Designing a minibinder for a RuvC-like resolvase

The target is a RuvC-like resolvase from Caudoviricetes.

Target sequence: MRWVSVDPGEEYVGFCAWEDDQVVECFATTPRESFDLLEEHQPRTLVVEEFRLYPDKAKSLSRTTLVTAQHVGALTYWAFLHHCPVYLQSASVKKPTAAYCRAHDLQLVPPGKGSHAQDAQVHGYHWLLRHQGKPAHQTDLFGQFPYTTGGGDLL

Starting binder: NEESEEEKKEIKRKFMERLGFLFLMIRQLAERIKELEENGDSEEDKKELKESKKEKKNYTEEHAKLFKEFKKFLN

Predicted starting complex, target first:
């Protein structure tokens, strides 16, 4: 099963493609290219670090924060239209999961600049270790309004 | 035509960026509204609730309009 884990960033995005429990490719790329890669891979599951926009701070959002939110939005909206479950994971899982990987000889890609590639892989390992829940987005919104079942007209 | 295909792809991406942003904002506002309705009792909380409902309504209207345009673009 092909799936993808993503570590979003302002300039770079960590993109990690998986087949079951194996990394197919993992690298840092641009937000634009990450969307193209998502379309190329056609993953059945998307794991993304959660990007929270606090409404009381919406008026003061930096331009960079808004751009990042739009890119995360595009990835999750693609998943919505393609019946691809999205799992959102807190940034806080990265350090404990990376430590778990080191303790158990799970090979991580090199950090590289910005650590985005490694962080995307770490998010993927966290999902593999803890995947027992329902998708955060699809259960809350999609299950009540399955207009994507008529999405053949959209796509 | 490769140029036309690339332009269509870029337009699709821009649609999805804005639609996706609106989708995330609507979801997060709905969660905040629920929290304020259940736990908010200060005057500051009541003001935030009113503003959050207005913002959610505005984003929802924009999403609906943009989604109709997106459907036309895809067809």
């Amino acid at each position: 099963m092909r799936w993808v884990s993503v570590d979003p960033g302002e300039e770079y995005v960590g993109f990690c493609a998986w087949e079951d429990d194996q990394v197919v490719e993992c690298f840092a790329t641009t937000p634009r290219e990450s969307f193209d890669l998502l379309e190329e891979h056609q993953p059945r599951t998307l794991v993304v670090e959660e990007f929270r926009l606090y409404p009381d701070k919406a008026k003061s959002l930096s331009r960079t924060t808004l751009v990042t939110a739009q890119h995360v939005g595009a990835l999750t909206y693609w998943a919505f239209l393609h019946h691809c479950p999205v799992y959102l994971q807190s940034a806080s899982v990265k350090k404990p999961t990376a430590a778990y990987c080191r303790a158990h000889d799970l090979q991580l890609v090199p950090p590289g600049k910005g650590s985005h590639a490694q962080d995307a892989q770490v998010h993927g390992y966290h999902w593999l270790l803890r995947h027992q829940g329902k998708p955060a987005h699809q259960t809350d919104l999609f299950g009540q309004f399955p207009y994507t079942t008529g999405g053949g007209d959209l796509l | 035509n490769e140029e036309s295909e690339e332009e269509k792809k870029e337009i699709k991406r821009k649609f999805m960026e804005r639609l996706g942003f609106l989708f995330l904002m609507i979801r997060q506002l709905a969660e905040r509204i629920k929290e304020l309705e259940e736990n908010g009792d200060s005057e500051e909380d009541k003001k935030e609730l009113k503003e959050s409902k207005k913002e959610k309504k505005n984003y929802t209207e924009e999403h609906a309009k943009l989604f109709k345009e997106f459907k036309k673009f895809l067809n």

Nothing here has been measured in a lab: the structures and the effects on binding are all computed predictions.

The first candidate is H63F, on the binder's second helix, where His63 hydrogen bonds to the target's Tyr77. In the predictions, H63F appears to improve binding. Phe63 gives up the hydrogen bond but nestles among the target's Tyr77, Phe145 and Tyr147, an aromatic patch that probably suits a nonpolar ring better than histidine. The substitution is carried forward.

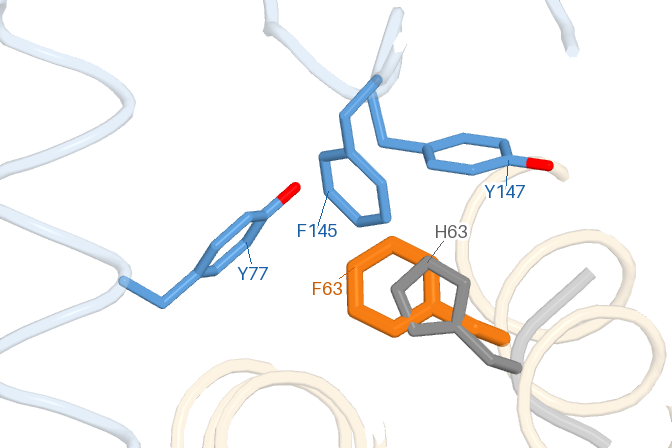
H63F, with the old side chain in gray, the new one in orange and the target's Tyr77, Phe145 and Tyr147 in blue. The close-ups each come from a single predicted structure, whose polar contacts are dashed; some don't hold up in repeat predictions, and the text doesn't count them.

Next is L19T, on the first helix, where the binder's Leu19 also rests against the target's Tyr77. In this variant the predicted interaction is greatly weakened, and no reliable bound arrangement emerges. Threonine is shorter, more polar and less suited to a helix, so it probably covers the ring poorly. Leu19 stays.

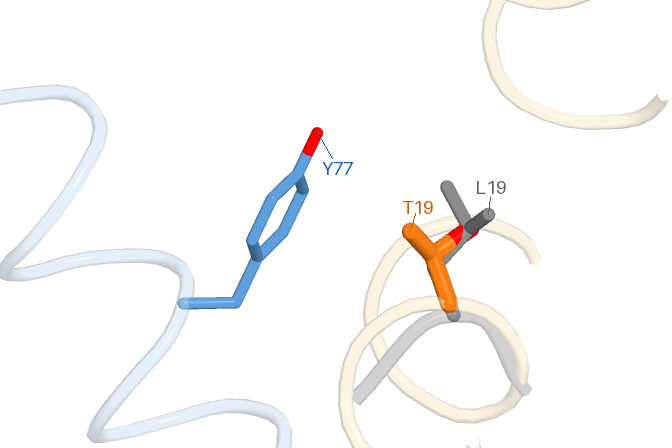
L19T beside the target's Tyr77.

F23W and K68F come together. The binder's Phe23, on the first helix, contacts the target's Tyr77, Phe80, His137, Phe142 and Phe145, while Lys68, on the second, has no lasting partner. For predicted binding, the pair is very harmful, and it is dropped. Trp23 touches the target's Thr76, Tyr77 and Phe142, and Phe68 finds no steady contact. The larger ring may fit badly, though the two effects cannot be separated.

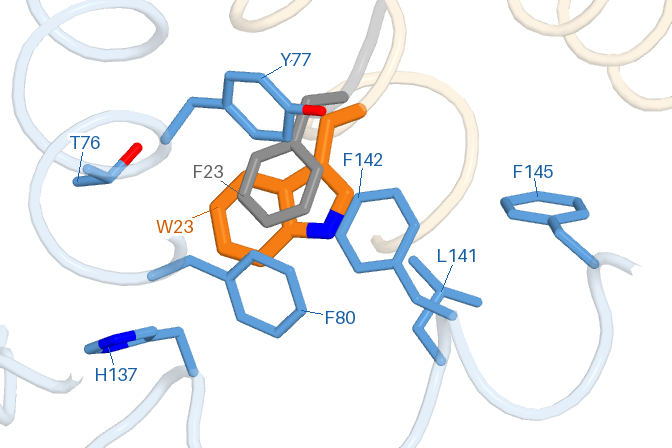
F23W among the target's Thr76, Tyr77, Phe80, Phe142 and Phe145.

F63N replaces the binder ring that lies against the target's Tyr77, Phe145 and Tyr147. Modelled in complex, this variant is seemingly a weaker binder than the best design so far. Asn63 keeps only Tyr147, the binder shifts, and its Phe23 leaves Tyr77. This again suggests that the patch prefers a large nonpolar ring, and Phe63 is retained.

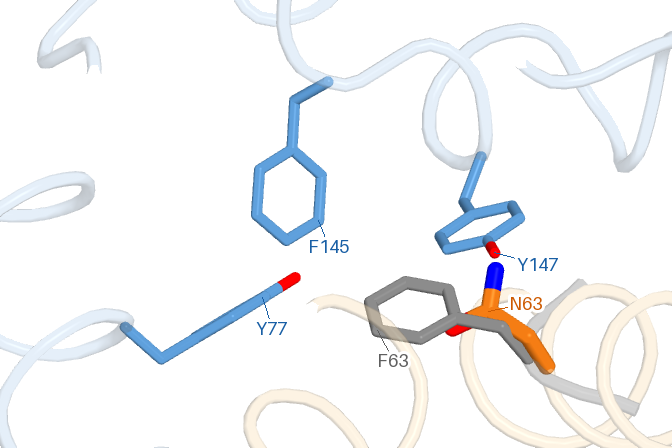
F63N with the target's Tyr77, Phe145 and Tyr147.

K12E reverses a charge on the first helix, where the binder's Lys12 forms a salt bridge with the target's Glu39. The change seems to hurt computed binding badly. The binder can no longer be placed with confidence, plausibly because an attraction has become a repulsion between carboxylates. Lys12 stays.

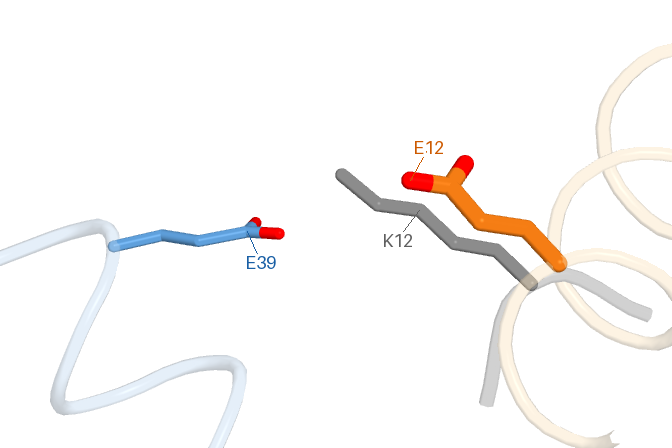
K12E and the target's Glu39.

R27K alters the binder's Arg27, a first-helix residue that leans on the target's Phe142. In predicted binding, it presumably makes the binder inferior to the best design so far. Lys27 only grazes the target's Ala136, although the binder's Leu74 picks up the target's Leu154. Since the charge is unchanged, the shape of the side chain's tip may be what matters. The lysine is not kept.

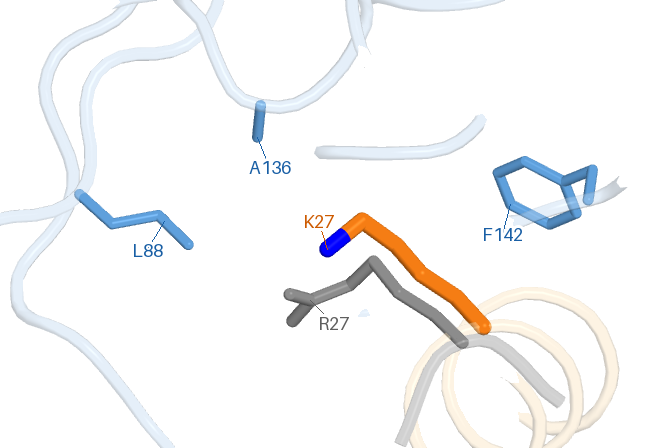
R27K near the target's Leu88, Ala136 and Phe142.

Another candidate pairs I26W with F63L. The binder's Ile26, on the first helix, has no regular target contact, while its Phe63 meets the target's Tyr77, Phe145 and Tyr147. The pair appears to impair predicted binding severely and is set aside. With no dependable complex to inspect, the cause could be the lost ring at 63, the added bulk at 26, or both.

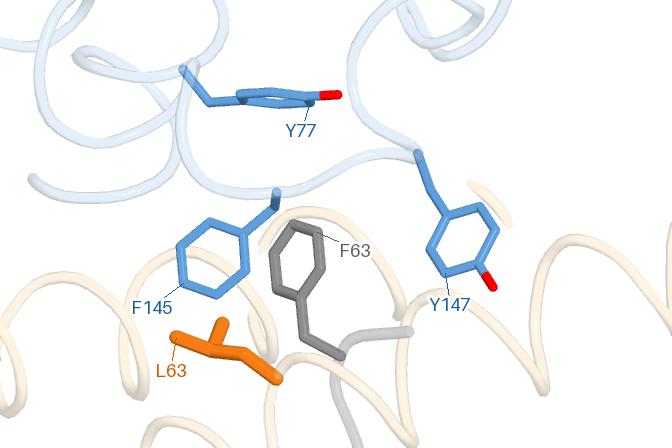
F63L with the target's Tyr77, Phe145 and Tyr147.

M16L and F23I both fall on the first helix. The binder's Met16 reaches the target's Phe35, Tyr77, Trp78 and Leu81, and its Phe23 sits among the target rings around Phe80. In this variant the modelled interaction is much weakened. Leu16 meets just the target's Ala74 and Tyr77, Ile23 loses Phe80 and His137, and the binder shifts, breaking its bridge to Glu39. Branched side chains may lack the reach needed here. Neither is kept.

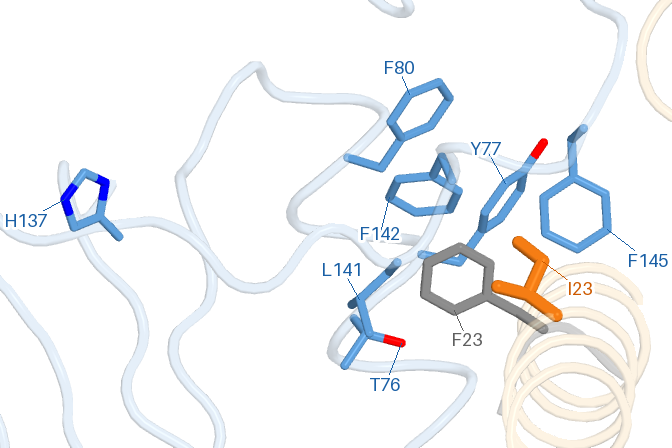
F23I among the target's Tyr77, Phe80, His137, Phe142 and Phe145.

M16L is then combined with E55W. The binder's Met16 again starts against the target's Phe35, Tyr77, Trp78 and Leu81, and Glu55, on the second helix, has no stable partner. For computed binding, the combination is very harmful and is discarded. Trp55 reaches the target's Lys59, but Leu16 holds only Tyr77, and the bridge to Glu39 breaks again. The repeated losses suggest that flexible methionine fits this site better, although M16L is never tested alone.

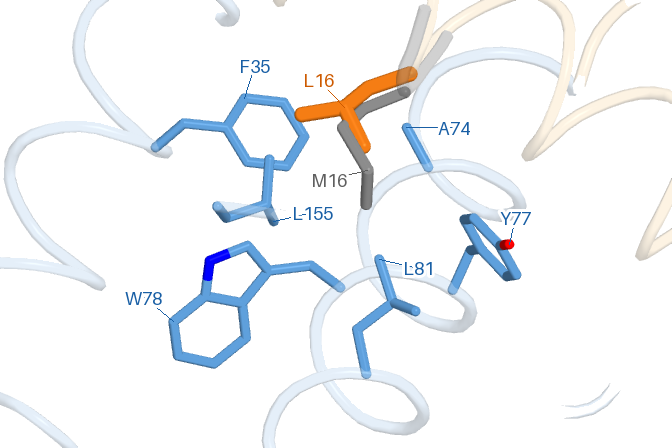
M16L with the target's Phe35, Tyr77, Trp78 and Leu81.

E55W also comes with F21W. The binder's Phe21, on the first helix, lies across the target's Leu66, Ala69 and Gln70, whereas its Glu55 is unengaged. The changes seem to hurt predicted binding greatly, and no convincing placement remains. Tryptophan might be too bulky against that target helix, but there are no contacts to confirm it. Both are dropped.

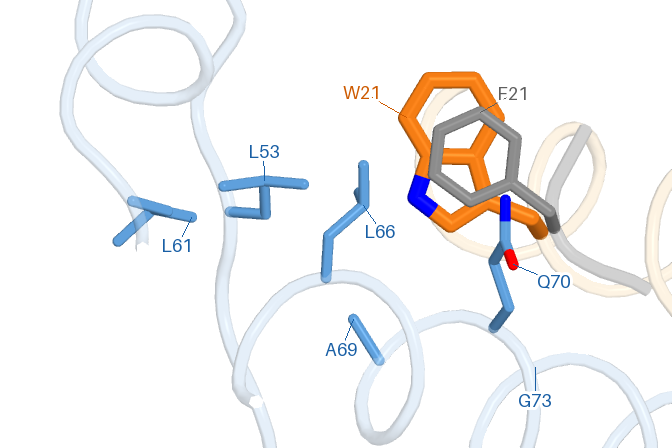
F21W near the target's Leu53, Leu61, Leu66, Ala69 and Gln70.

F23Y adds a hydroxyl to the binder ring surrounded by the target's Tyr77, Phe80, His137, Phe142 and Phe145. In expected binding, it leaves the binder far inferior to the best design so far. The complex becomes uncertain, perhaps because this largely nonpolar site offers the hydroxyl neither room nor a well-placed partner. Phe23 stays.

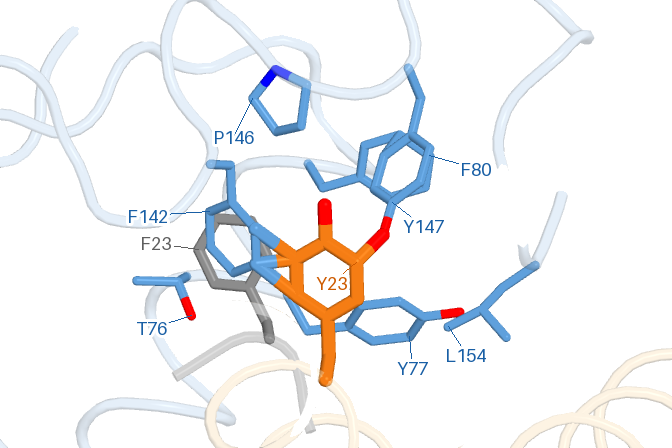
F23Y with the target's Thr76, Tyr77, Phe80 and Phe142.

F23A and R27A shorten that same binder ring and the nearby arginine, both of which touch the target's Phe142. Together they appear to impair modelled binding sharply. Ala23 contacts the target's Leu141 and Phe142, and Ala27 just brushes Leu141. The binder shifts and loses its salt bridges to Asp36 and Glu39. Less bulk probably leaves the helix poorly seated, and neither alanine is adopted.

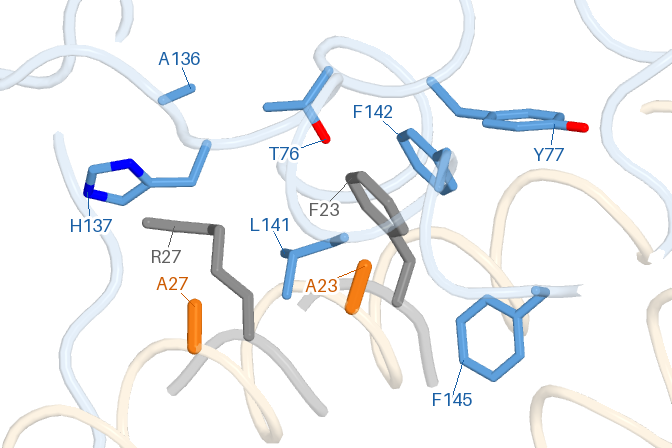
F23A and R27A with the target's Tyr77, Leu141, Phe142 and Phe145.

L19P returns to the binder leucine resting on the target's Tyr77. In this variant the computed interaction is greatly weakened. Pro19 hardly reaches the tyrosine, the binder's Arg13 loses the target's Phe35 and Asp36, and its Met16 also leaves Phe35. Proline cannot donate a backbone hydrogen bond, so it likely distorts the helix bearing these residues. Leu19 remains.

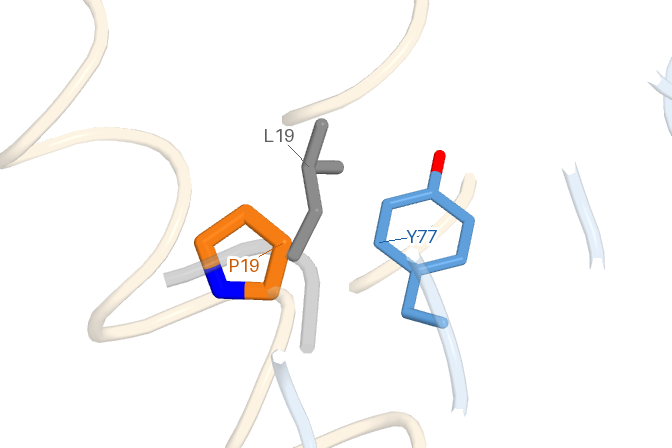
L19P beside the target's Tyr77.

G20E adds a side chain on the first helix, where the binder's Gly20 skims the target's Gly73, Ala74 and Tyr77. For predicted binding, it is very harmful, and no trustworthy complex results. The helices probably pass too closely to admit glutamate, whose charge would also be costly to bury. Gly20 is retained.

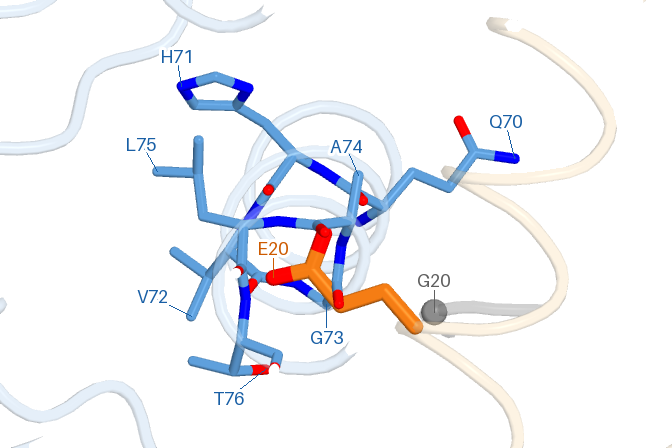
G20E laid onto the earlier design's pose, alongside the target's Gln70 through Thr76.

F23A now comes with L24A. The binder's Phe23 faces the target rings around Tyr77, and its neighbor Leu24 touches the target's Leu53 and Ala69. The modelled variant is seemingly a far weaker binder. Ala23 keeps the target's Phe142 and Phe145, Ala24 has no lasting contact, and the binder moves, losing its bridge to Glu39. Lost hydrophobic surface is the likely cause, with each position's share unknown. Both are dropped.

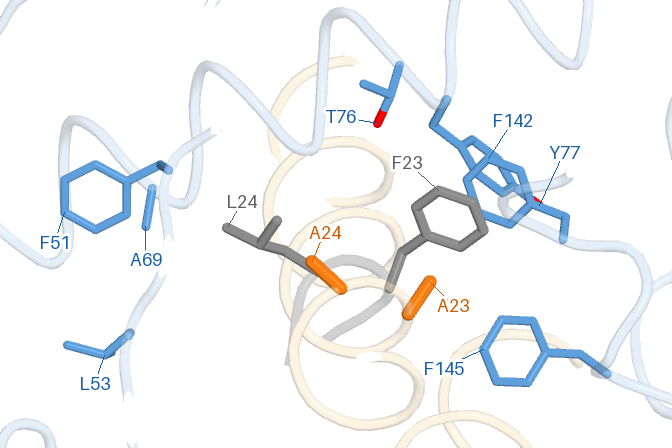
F23A and L24A with the target's Leu53, Ala69, Tyr77, Phe142 and Phe145.

R27N puts a short, neutral amide where the binder's Arg27 leans on the target's Phe142. The change seems to help predicted binding. Asn27 lightly touches the target's His137, Gln138, Leu141 and Phe142. The binder's Leu74 gains the target's Leu154, but that also happens with R27K. A compact amide may sit more easily here than a long cation, though such faint contacts do not really explain the gain. R27N joins H63F.

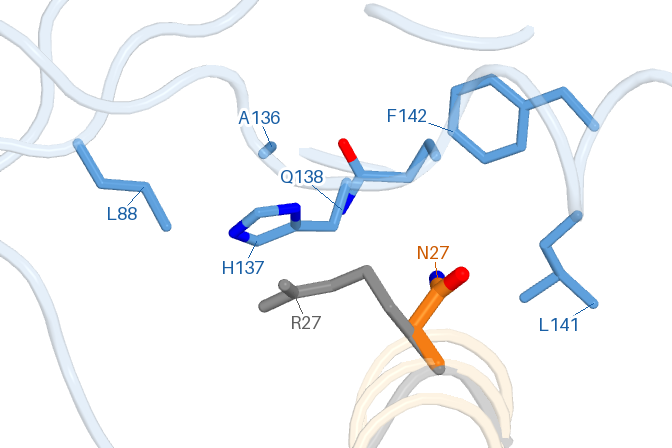
R27N near the target's His137, Gln138, Leu141 and Phe142.

K14T and E35D are both on the first helix. The binder's Lys14 lies near the target's similarly charged Arg32, and the binder's Glu35 has no steady partner. In computed binding, the pair presumably makes the binder superior to the best design so far. Thr14 hydrogen bonds to Arg32, and the binder's Glu17 gains a salt bridge to it. Asp35 stays unengaged, and the contact with the target's Leu154 lapses. Relieved repulsion is a plausible reason, but neither substitution is isolated. Both are carried forward.

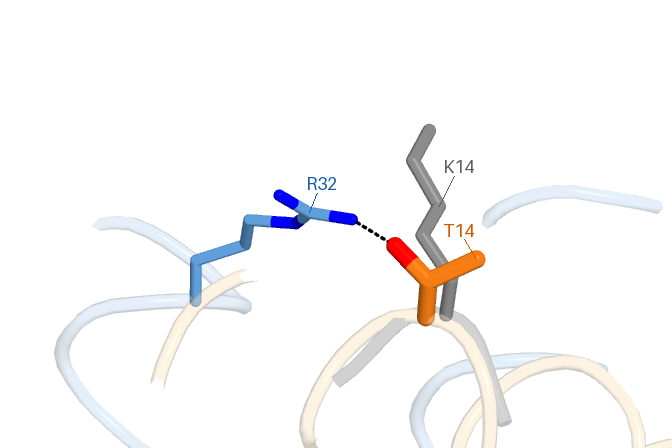
K14T and the target's Arg32.

F67S is on the second helix, where the binder's Phe67 lies against the target's Tyr147 and Thr148. It appears to impair predicted binding. Ser67 only skims the target's Tyr77 and Leu154. The binder's Lys71 and Leu74 gain Leu154, but its Thr14 and Glu17 lose their bonds to Arg32. Serine is probably too small and polar to support the target loop, so Phe67 stays.

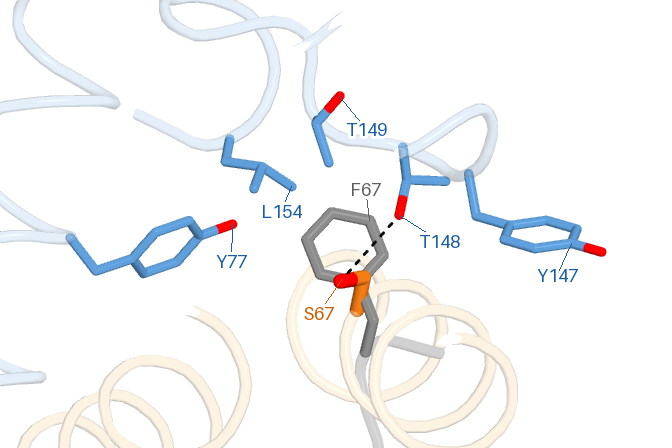
F67S with the target's Tyr77, Tyr147, Thr148 and Leu154.

The best design overall carries K14T, R27N, E35D and H63F. It is predicted to bind far better than the starting design, and its interface is modelled with confidence.

Final binder: NEESEEEKKEIKRTFMERLGFLFLMINQLAERIKDLEENGDSEEDKKELKESKKEKKNYTEEFAKLFKEFKKFLN

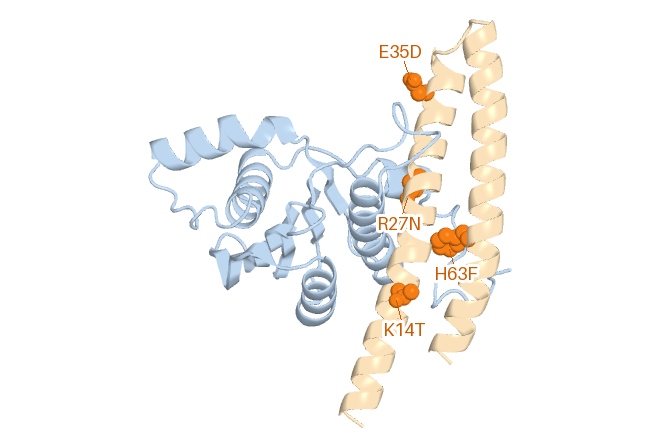
The whole final complex, with the target in pale blue, the binder in pale orange and side chains that differ from the start as orange spheres.

The predictions favor a closely fitted hydrophobic face around the target's Tyr77. On the binder, that means flexible methionine at 16, leucine at 19, tiny glycine at 20 and phenylalanine at 23, with Phe63 and Phe67 presenting rings to the target's Tyr147 loop. The binder's Phe21, Leu24 and Met25 extend this face toward the target's Leu53 and Ala69. Support for positions 16, 21 and 24 comes from paired substitutions, and for 25 from contacts alone.

Around that face, the predictions favor complementary polar groups: the binder's Lys12 and Arg13 opposite the target's Glu39 and Asp36, its Glu10, Thr14 and Glu17 around the target's Arg32, and asparagine over arginine or lysine at 27. The binder's Gln28 hydrogen bonds to the target backbone at Phe51 and Leu53, and its Glu31 pairs with the target's Arg52, though neither is varied. The changes to avoid in the binder, by these predictions, are a negative charge at 12 or 20, threonine or proline at 19, even an added hydroxyl at 23, and small polar side chains in place of the rings at 63 and 67.